Interviewer: The target is a fused MFS/spermidine synthase from Terriglobia, possibly just one domain of it.

Target sequence: MSQIIELFDENEVSIDSPGEPSPFIHEYSGAVCLHFNQDEVQSAMYKHAPDELVLSYTRTMMNFLVFNKHPRHVGMIGLGGGSMPKYCYRRLPDTTISVAEINPEVIALRDRFLVPKDDQRFMVYCEDGADFVHRQPGRFDVLLVDGFDHKGQPPQLCSQQFYSDCYRALTSPGLLIVNVCDGRDLISRIRRSFRNQVNVADAHDDTANIIVFASKGGIPAAPRSSPRTARIAQRLPVQRWA

Starting binder sequence: SEELRRAVAEVYRSMEAELDRIEAAGGGDAPLKARILKWRIEILIEYALGRGIDEELIQAIRDLARRA

Computed backbone of the complex, before any changes:
Amino acid sequence: MSQIIELFDENEVSIDSPGEPSPFIHEYSGAVCLHFNQDEVQSAMYKHAPDELVLSYTRTMMNFLVFNKHPRHVGMIGLGGGSMPKYCYRRLPDTTISVAEINPEVIALRDRFLVPKDDQRFMVYCEDGADFVHRQPGRFDVLLVDGFDHKGQPPQLCSQQFYSDCYRALTSPGLLIVNVCDGRDLISRIRRSFRNQVNVADAHDDTANIIVFASKGGIPAAPRSSPRTARIAQRLPVQRWA
Amino acid sequence: SEELRRAVAEVYRSMEAELDRIEAAGGGDAPLKARILKWRIEILIEYALGRGIDEELIQAIRDLARRA
Repeated sequence: MSQIIELFDENEVSIDSPGEPSPFIHEYSGAVCLHFNQDEVQSAMYKHAPDELVLSYTRTMMNFLVFNKHPRHVGMIGLGGGSMPKYCYRRLPDTTISVAEINPEVIALRDRFLVPKDDQRFMVYCEDGADFVHRQPGRFDVLLVDGFDHKGQPPQLCSQQFYSDCYRALTSPGLLIVNVCDGRDLISRIRRSFRNQVNVADAHDDTANIIVFASKGGIPAAPRSSPRTARIAQRLPVQRWA
Repeated sequence: SEELRRAVAEVYRSMEAELDRIEAAGGGDAPLKARILKWRIEILIEYALGRGIDEELIQAIRDLARRA
């Protein structure tokens, strides 16, 4: 009880370099938050639980673990505050994790968010996510796409070519998970590249974002109302699979 | 738990009071102060969602975020 009150304590609010250009940090007693603009929190970390997934959409994206509990190689486009890379590093001790982040200023903030140092199974590359995926055919069991800048999703992560390259970069039966903010055309491009083997979930935050799950090998068509799938979904926050 | 729900509600009321003070004081920096508070309210929403807090309280917190 007293932990949550201290977590949101008003007396320790600060904003690091709130001007232009992005990114900037908003910190208070219990959390560190990353922003690319003044409209939204892009990433957050609880100081007392730095590996916890704070933002609801990240919990939805991690639902790939329902389908693949032991991926050998996870690729991630976008570092942000490193919530998903840290979570995977801690939860999946035998998994190789490769992260592409185009903005060196975001990478420079990794220590503020306690992102692990690079080692034999965890690497952050300063690289355009489209180039990163293009050069690595057959590499990833799971590929997470969460690349945003101050204007939203960059055009090179929205193209038909990018999602064809994602298809090629996955092993069989690899999984692509995409955070989509403005998306009917984007969802259609993903469907084309993935032979319509696609499902969607609500990000369950106050955004209109949709989380797209696409499979190279065919995701089991688990009914969203099956007793087993429904029970698992009740334990995973902010997930709605129609 | 009831204890966690009460703690979340207490934080919510504290943030509501803070917003009331910002609006009452006014001034040229009131929009910036409200925006910074809005970011903290949004993290409280995410906390409450992650802890399984009931939709009635979450909706109240969302309404506060929209007001800010």

Designer: All structures and effects on binding here are computed estimates, untested by experiment.

Interviewer: The first step is R51K in the binder. Does it bind worse than the starting design?

Designer: Yes, it is predicted to bind worse. R51, on helix 2, forms a salt bridge with the target's E52, and lysine forms one too, so the contacts don't explain the drop. Arginine's broader charged group may simply pair better here. The starting sequence remains the working design.

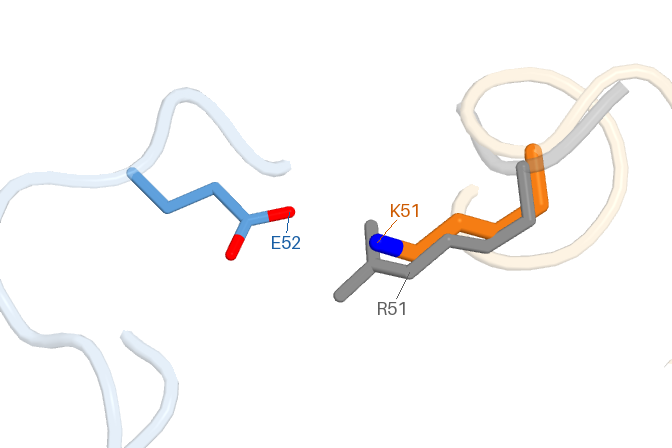
R51K beside the target's E52, with the old side chain in gray, the new one in orange and target residues in blue. In every panel, a dashed line is a polar contact in that particular model; the discussion ignores those that don't recur across predictions.

Interviewer: How do E18R and I43T together compare with the working design?

Designer: They probably underperform it by a wide margin, and the variant has no reliable modeled placement. I43, on helix 2, sits against the target's F8, C33, V41 and V54, a hydrophobic patch that should suit smaller, polar threonine poorly. E18R, on helix 1, removes a negative charge near the target's E10, which looks helpful in principle. I suspect I43T, but neither replacement is tested alone, and both are dropped.

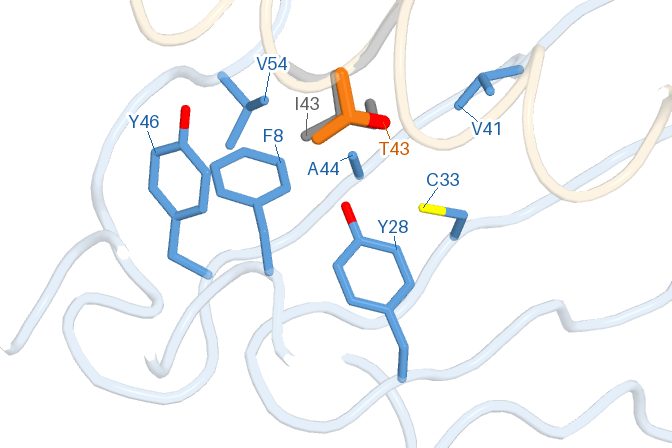
I43T, overlaid on the earlier pose, among target residues including F8, C33, V41 and V54.

Interviewer: Would E42K make the binder better?

Designer: Probably, yes. E42, on helix 2, only grazes the target's V41, whereas lysine hydrogen-bonds to the backbone of the target's D39. That target loop is acidic, so removing a negative charge beside it plausibly helps. The binder's W39 loses its packing on V41, but the balance is favorable, and K42 joins the working design.

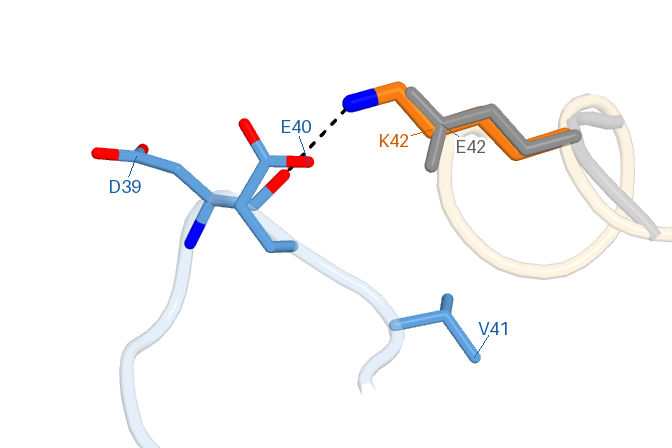
E42K beside the target's D39, E40 and V41.

Interviewer: True or false: R62K would favor binding.

Designer: False; predicted binding is essentially unaffected. In the working design, R62 on helix 3 only brushes the target's D205 and D206, and lysine brushes just D206. Either positive side chain seems adequate for so loose a contact. We keep R62.

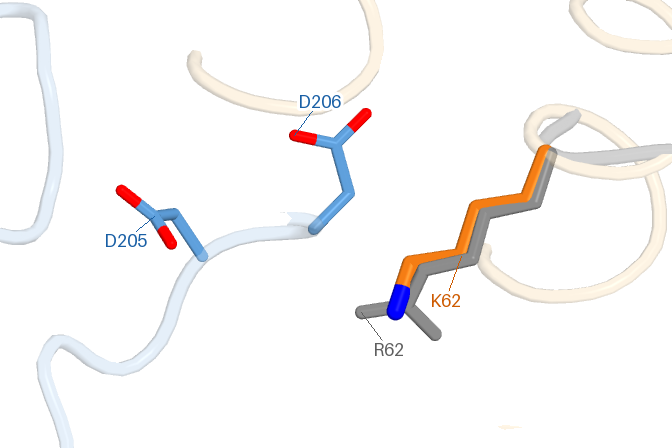
R62K near the target's D205 and D206.

Interviewer: With I45Q and R62E, is binding stronger or weaker?

Designer: Weaker, in the prediction. Position 45, on helix 2, has only marginal contact with the target's D206 as either residue. E62 packs against D206, bringing like charges together, and the binder's I43 loses contact with the target's V41. Repulsion is a reasonable guess, though I45Q may contribute. Neither is kept.

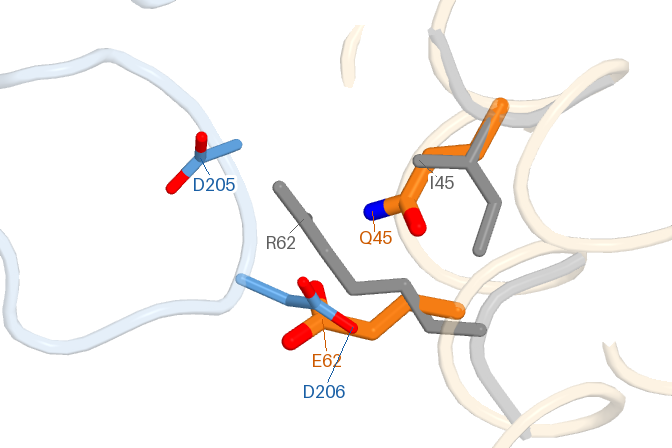
I45Q and R62E near the target's D205 and D206.

Interviewer: Take G50T. Is the binder worse for it?

Designer: No, it is expected to bind about the same. G50, late in helix 2, lies just within reach of the target's R59 and V238. Threonine packs against R59, so there seems to be room for a side chain, but the contact brings no clear benefit. G50 stays for now.

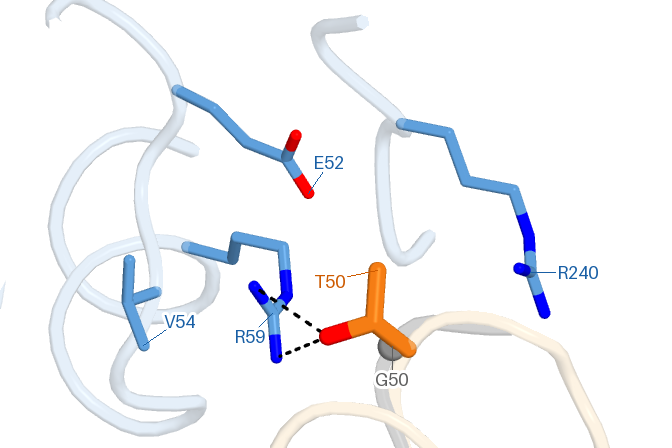
G50T with the target's E52, V54, R59 and R240.

Interviewer: Evaluate R35Y combined with R40K.

Designer: The pair probably falls far below the working design, and no dependable pose emerges. Both positions are on helix 2. R35 hydrogen-bonds to and packs on the target's Q38. R40 hydrogen-bonds to the target's F8 backbone, packs against its E10, H26 and Y28, and forms a salt bridge with that E10. Lysine keeps the charge but lacks arginine's flat, branched tip, and tyrosine is bulky and uncharged. Either could be responsible, and both are discarded.

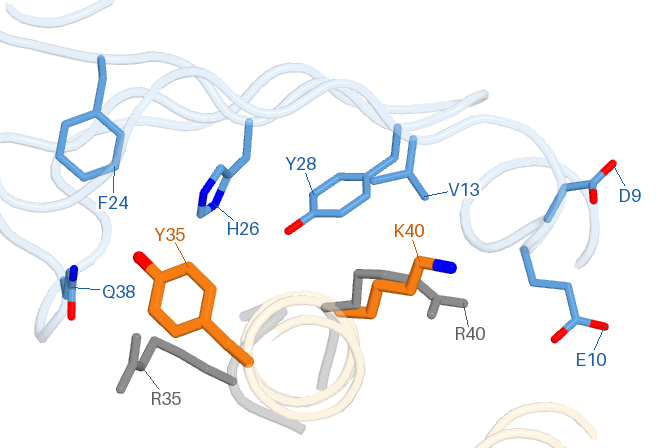
R35Y and R40K with target residues including E10, H26, Y28 and Q38.

Interviewer: Would R40Y on its own improve things?

Designer: Probably not; it looks far worse, again without a trustworthy pose. This time the loss belongs to position 40. Tyrosine has no charge to offer the target's E10, and its rigid ring is unlikely to reproduce the hydrogen bond to the target's F8 backbone. I infer that the site needs arginine's combination of reach, shape and hydrogen bonding. R40 stays.

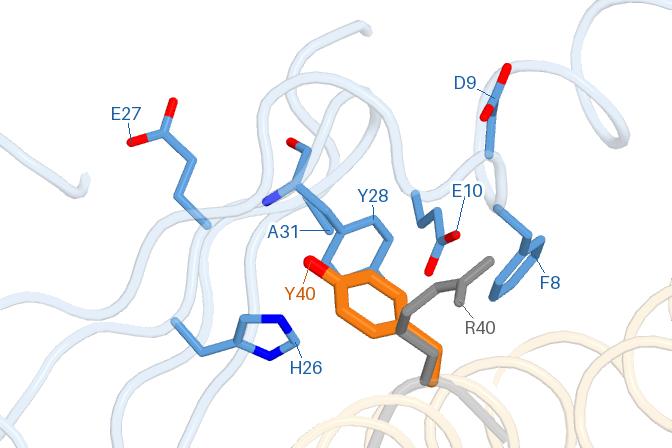
R40Y, overlaid on the earlier pose, with target residues including F8, E10, H26 and Y28.

Interviewer: True or false: the binder replacements E10R and Y47R would favor binding.

Designer: False; they are predicted to disfavor it heavily, leaving the binder's position uncertain. Its E10, on helix 1, only skims the target's I5. Y47, on helix 2, nestles against the target's I4, L7, F8 and Y46. Putting a charge among those hydrophobic side chains is the likelier problem, although the pair doesn't prove it. Neither goes forward.

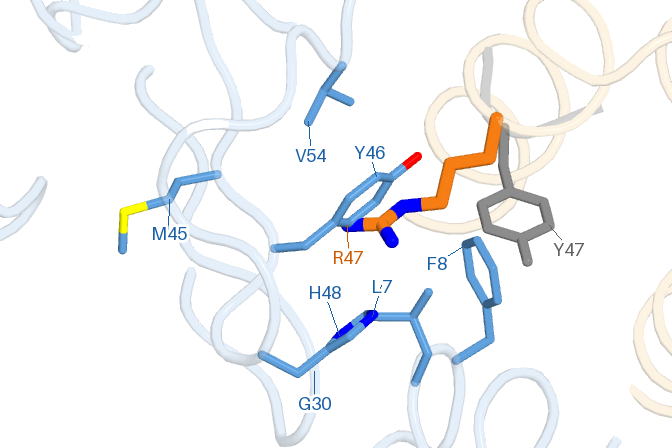
Y47R, overlaid on the earlier pose, with target residues including L7, F8, Y46 and V54.

Interviewer: Pick the word for binding with S14R and G50A: stronger or weaker?

Designer: Stronger, as modeled. S14, on helix 1, has no consistent target contact, while arginine reaches the target's I5, presumably with the hydrocarbon part of its chain. A50 only grazes the target's R59, but alanine generally supports a helix better than glycine. The binder's W39 regains the target's V41, and R40 loses its salt bridge with the target's E10. I can't divide the credit, and both replacements enter the working design.

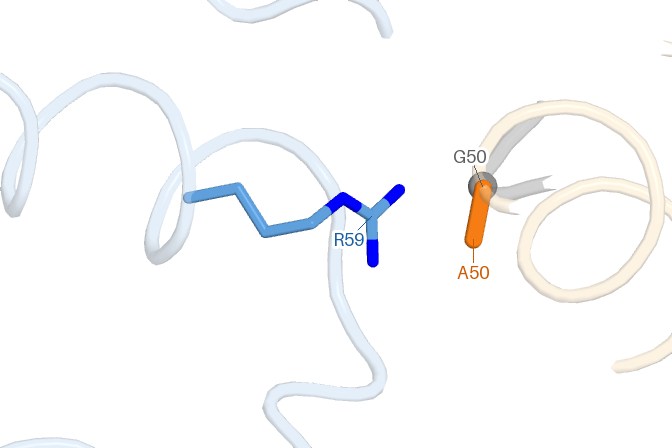
G50A beside the target's R59.

Interviewer: After R35K, does the binder do worse?

Designer: No, computed binding is about the same. Lysine still packs on the target's Q38, exchanging the hydrogen bond there for a salt bridge with the target's D39. The binder's R21 also gains a salt bridge with the target's E10. The changes apparently balance, suggesting that either long, positive side chain fits. R35 is retained.

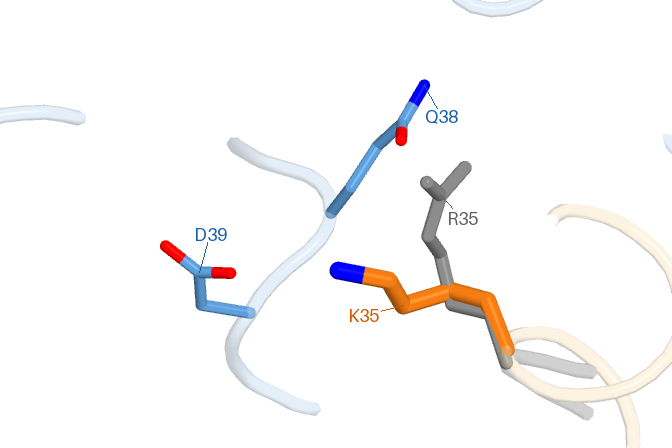
R35K beside the target's Q38 and D39.

Interviewer: How does E46D measure up?

Designer: It probably underperforms the working design. E46, on helix 2, packs on the target's V54 and L55 and hydrogen-bonds to both the side chain and backbone of its S56. Aspartate keeps the L55 and S56 contacts, adds a backbone hydrogen bond with the target's R59 and avoids the like charge of its D205. However, it is a carbon shorter and loses V54, which may outweigh those gains. We keep E46.

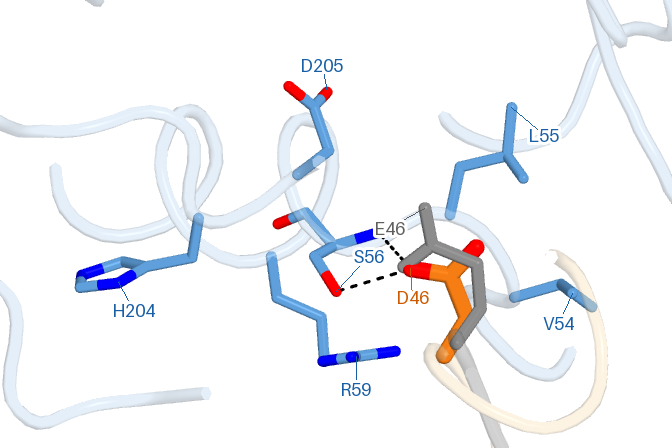
E46D with target residues including V54, L55, S56, R59 and D205.

Interviewer: Would I36Y with K42Q make a better binder?

Designer: Probably not; it looks unchanged. I36, on helix 2, rests against the target's I15 and H26, and tyrosine trades H26 for the target's V13. Glutamine at 42 preserves the hydrogen bond to the target's D39 backbone. That hints that a positive charge is optional there, though the two effects could be cancelling. The working design stays as it is.

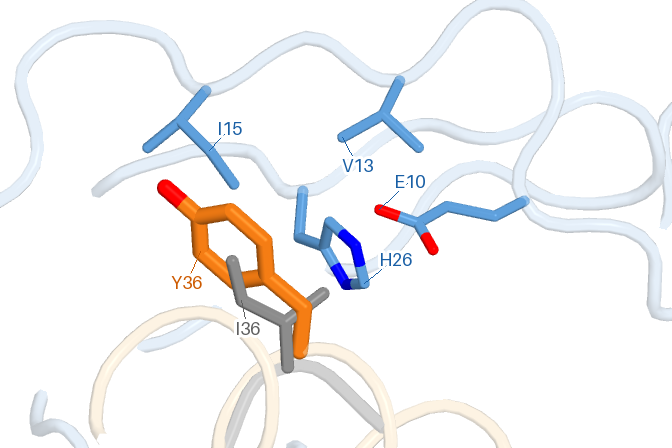
I36Y with the target's E10, V13, I15 and H26.

Interviewer: True or false: I36H with A65K would favor binding.

Designer: True, according to the prediction. Histidine gives up isoleucine's packing and hydrogen-bonds to the target's E12. On helix 3, A65 has no regular contact, while lysine just reaches the target's D206 with a complementary charge. The binder's K42 swaps its backbone hydrogen bond for packing on the target's V41, and I43 gains the target's Y46. Both replacements plausibly suit this acidic surface, but their shares are unknown. Both are carried forward.

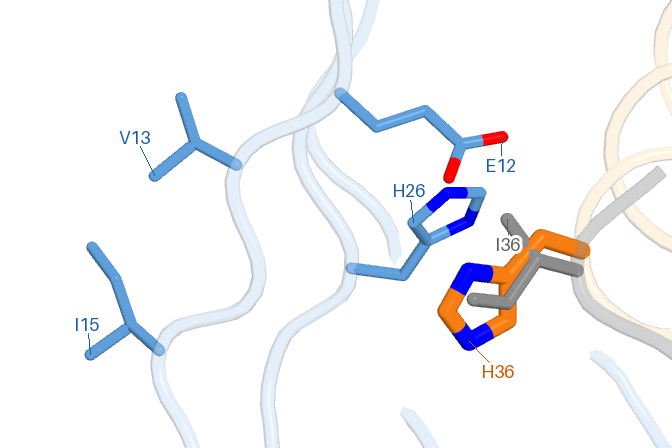
I36H with the target's E12, V13, I15 and H26.

Interviewer: For E18F plus R40A, stronger or weaker?

Designer: Much weaker, by the computed estimate. F18 removes the like charge beside the target's E10 and packs on that residue and the target's F8. A40 keeps packing on the target's Y28 and makes a backbone hydrogen bond with it, but loses arginine's contacts with F8, E10 and H26. The binder's H36, L37 and E46 gain packing, while its E10, V11 and R14 lose some. Given R40Y, I suspect the missing arginine, without clearing F18. Both are dropped.

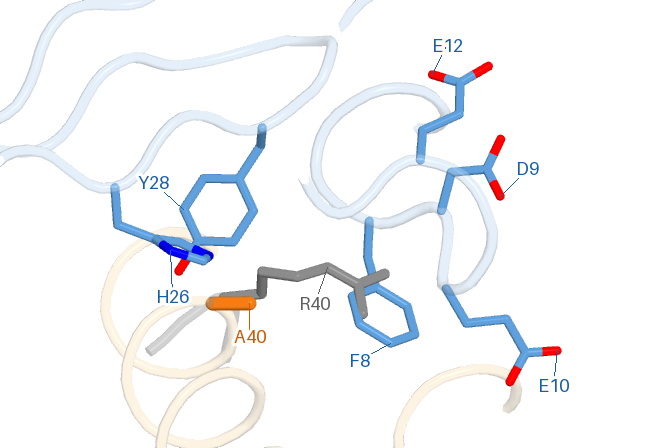
R40A with target residues including F8, E10, H26 and Y28.

Interviewer: Now V8L and E55P. Is the result a worse binder?

Designer: No, it should bind about the same. Position 8, on helix 1, only brushes the target's I4 as valine or leucine. Position 55, at the start of helix 3 where proline is often tolerated, makes no lasting contact either way. The binder's E46 gains a salt bridge with the target's R59, while Y47 loses the target's I4. Neither replacement is adopted.

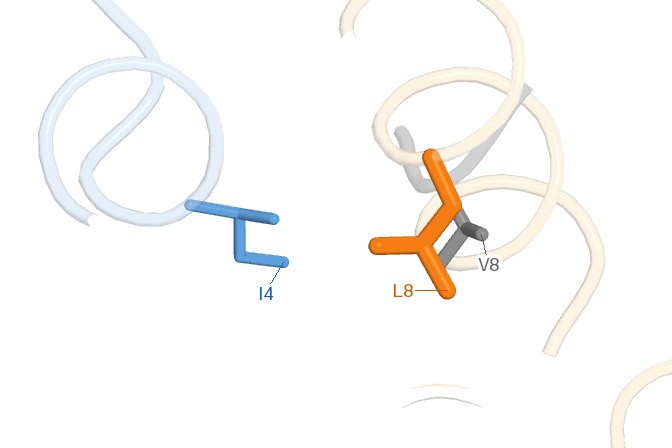
V8L beside the target's I4.

Interviewer: Assess H36V with K65A against the working design.

Designer: They probably underperform it. Valine packs on the target's H26 but cannot hydrogen-bond to its E12, and alanine no longer reaches its D206. The binder's W39 and K42 lose the target's V41, and I43 loses the target's Y46. K42 recovers its backbone hydrogen bond and I45 packs on D206, evidently too little to compensate. This supports keeping H36 and K65, though it still doesn't separate them.

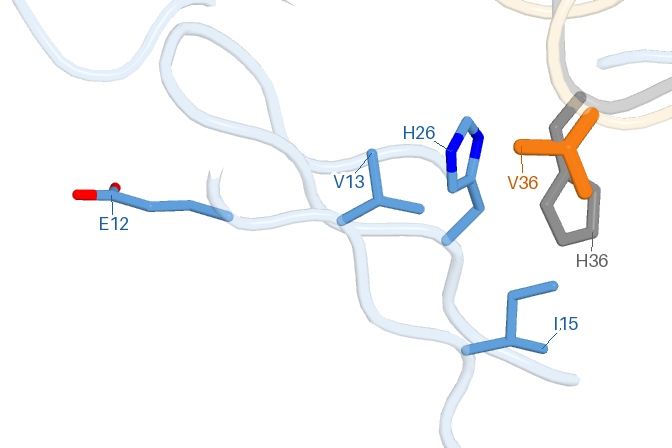
H36V with the target's E12, V13, I15 and H26.

Interviewer: Would A7K and E18M improve the binder?

Designer: Probably not; the pair looks worse. On helix 1, K7 keeps alanine's contact with the target's I4 and adds its S2, while M18 packs on the target's E10 without the like charge. The binder's V8 and H36 gain packing too. However, its E10 and R14 lose the target's I5, and I43 loses the target's Y46. A slight shift of helix 1 might be the cost, but the cause is unclear. Neither is kept.

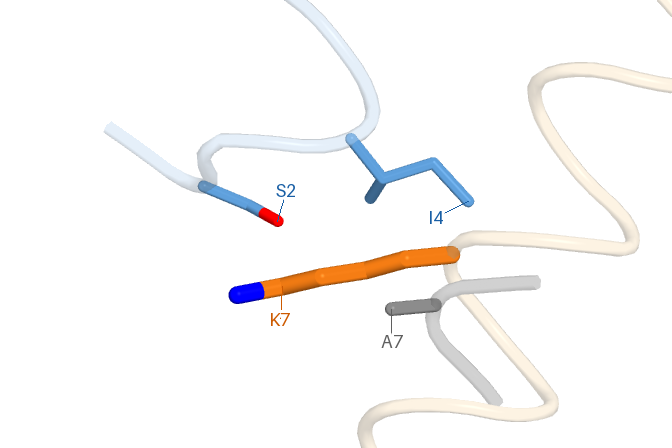
A7K beside the target's S2 and I4.

Interviewer: Which design comes out best overall?

Designer: The one carrying S14R, I36H, E42K, G50A and A65K. It is predicted to bind far better than the start, with a confidently modeled interface.

Final binder sequence: SEELRRAVAEVYRRMEAELDRIEAAGGGDAPLKARHLKWRIKILIEYALARGIDEELIQAIRDLKRRA

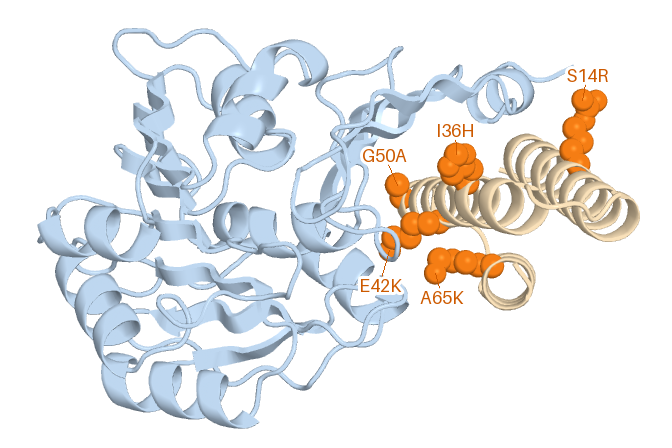
The final complex, with the target in pale blue, the binder in pale orange and side chains that differ from the start as orange spheres.

Interviewer: What does this target want from a binder?

Designer: The predictions favor a hydrophobic center with well-placed polar contacts around it, mostly supplied by helix 2. The binder's V11, M15, I43, L44 and Y47 gather around the target's F8. W39, never replaced here, lays its large ring against the target's F24, H26, H35, Q38 and V41.

Around that center, they favor arginine at binder position 40, glutamate at 46 for the target's V54 to S56, and arginine at 51 for its E52. Position 42 does better with lysine than glutamate, and 35 and 62 accept arginine or lysine. R14 with A50, and H36 with K65, are favored as pairs.

They argue against replacing R40, shortening E46 or putting lysine at 51. On evidence from paired replacements only, also avoid threonine at 43, a charge at 47 and an acidic side chain facing the target's D205 and D206.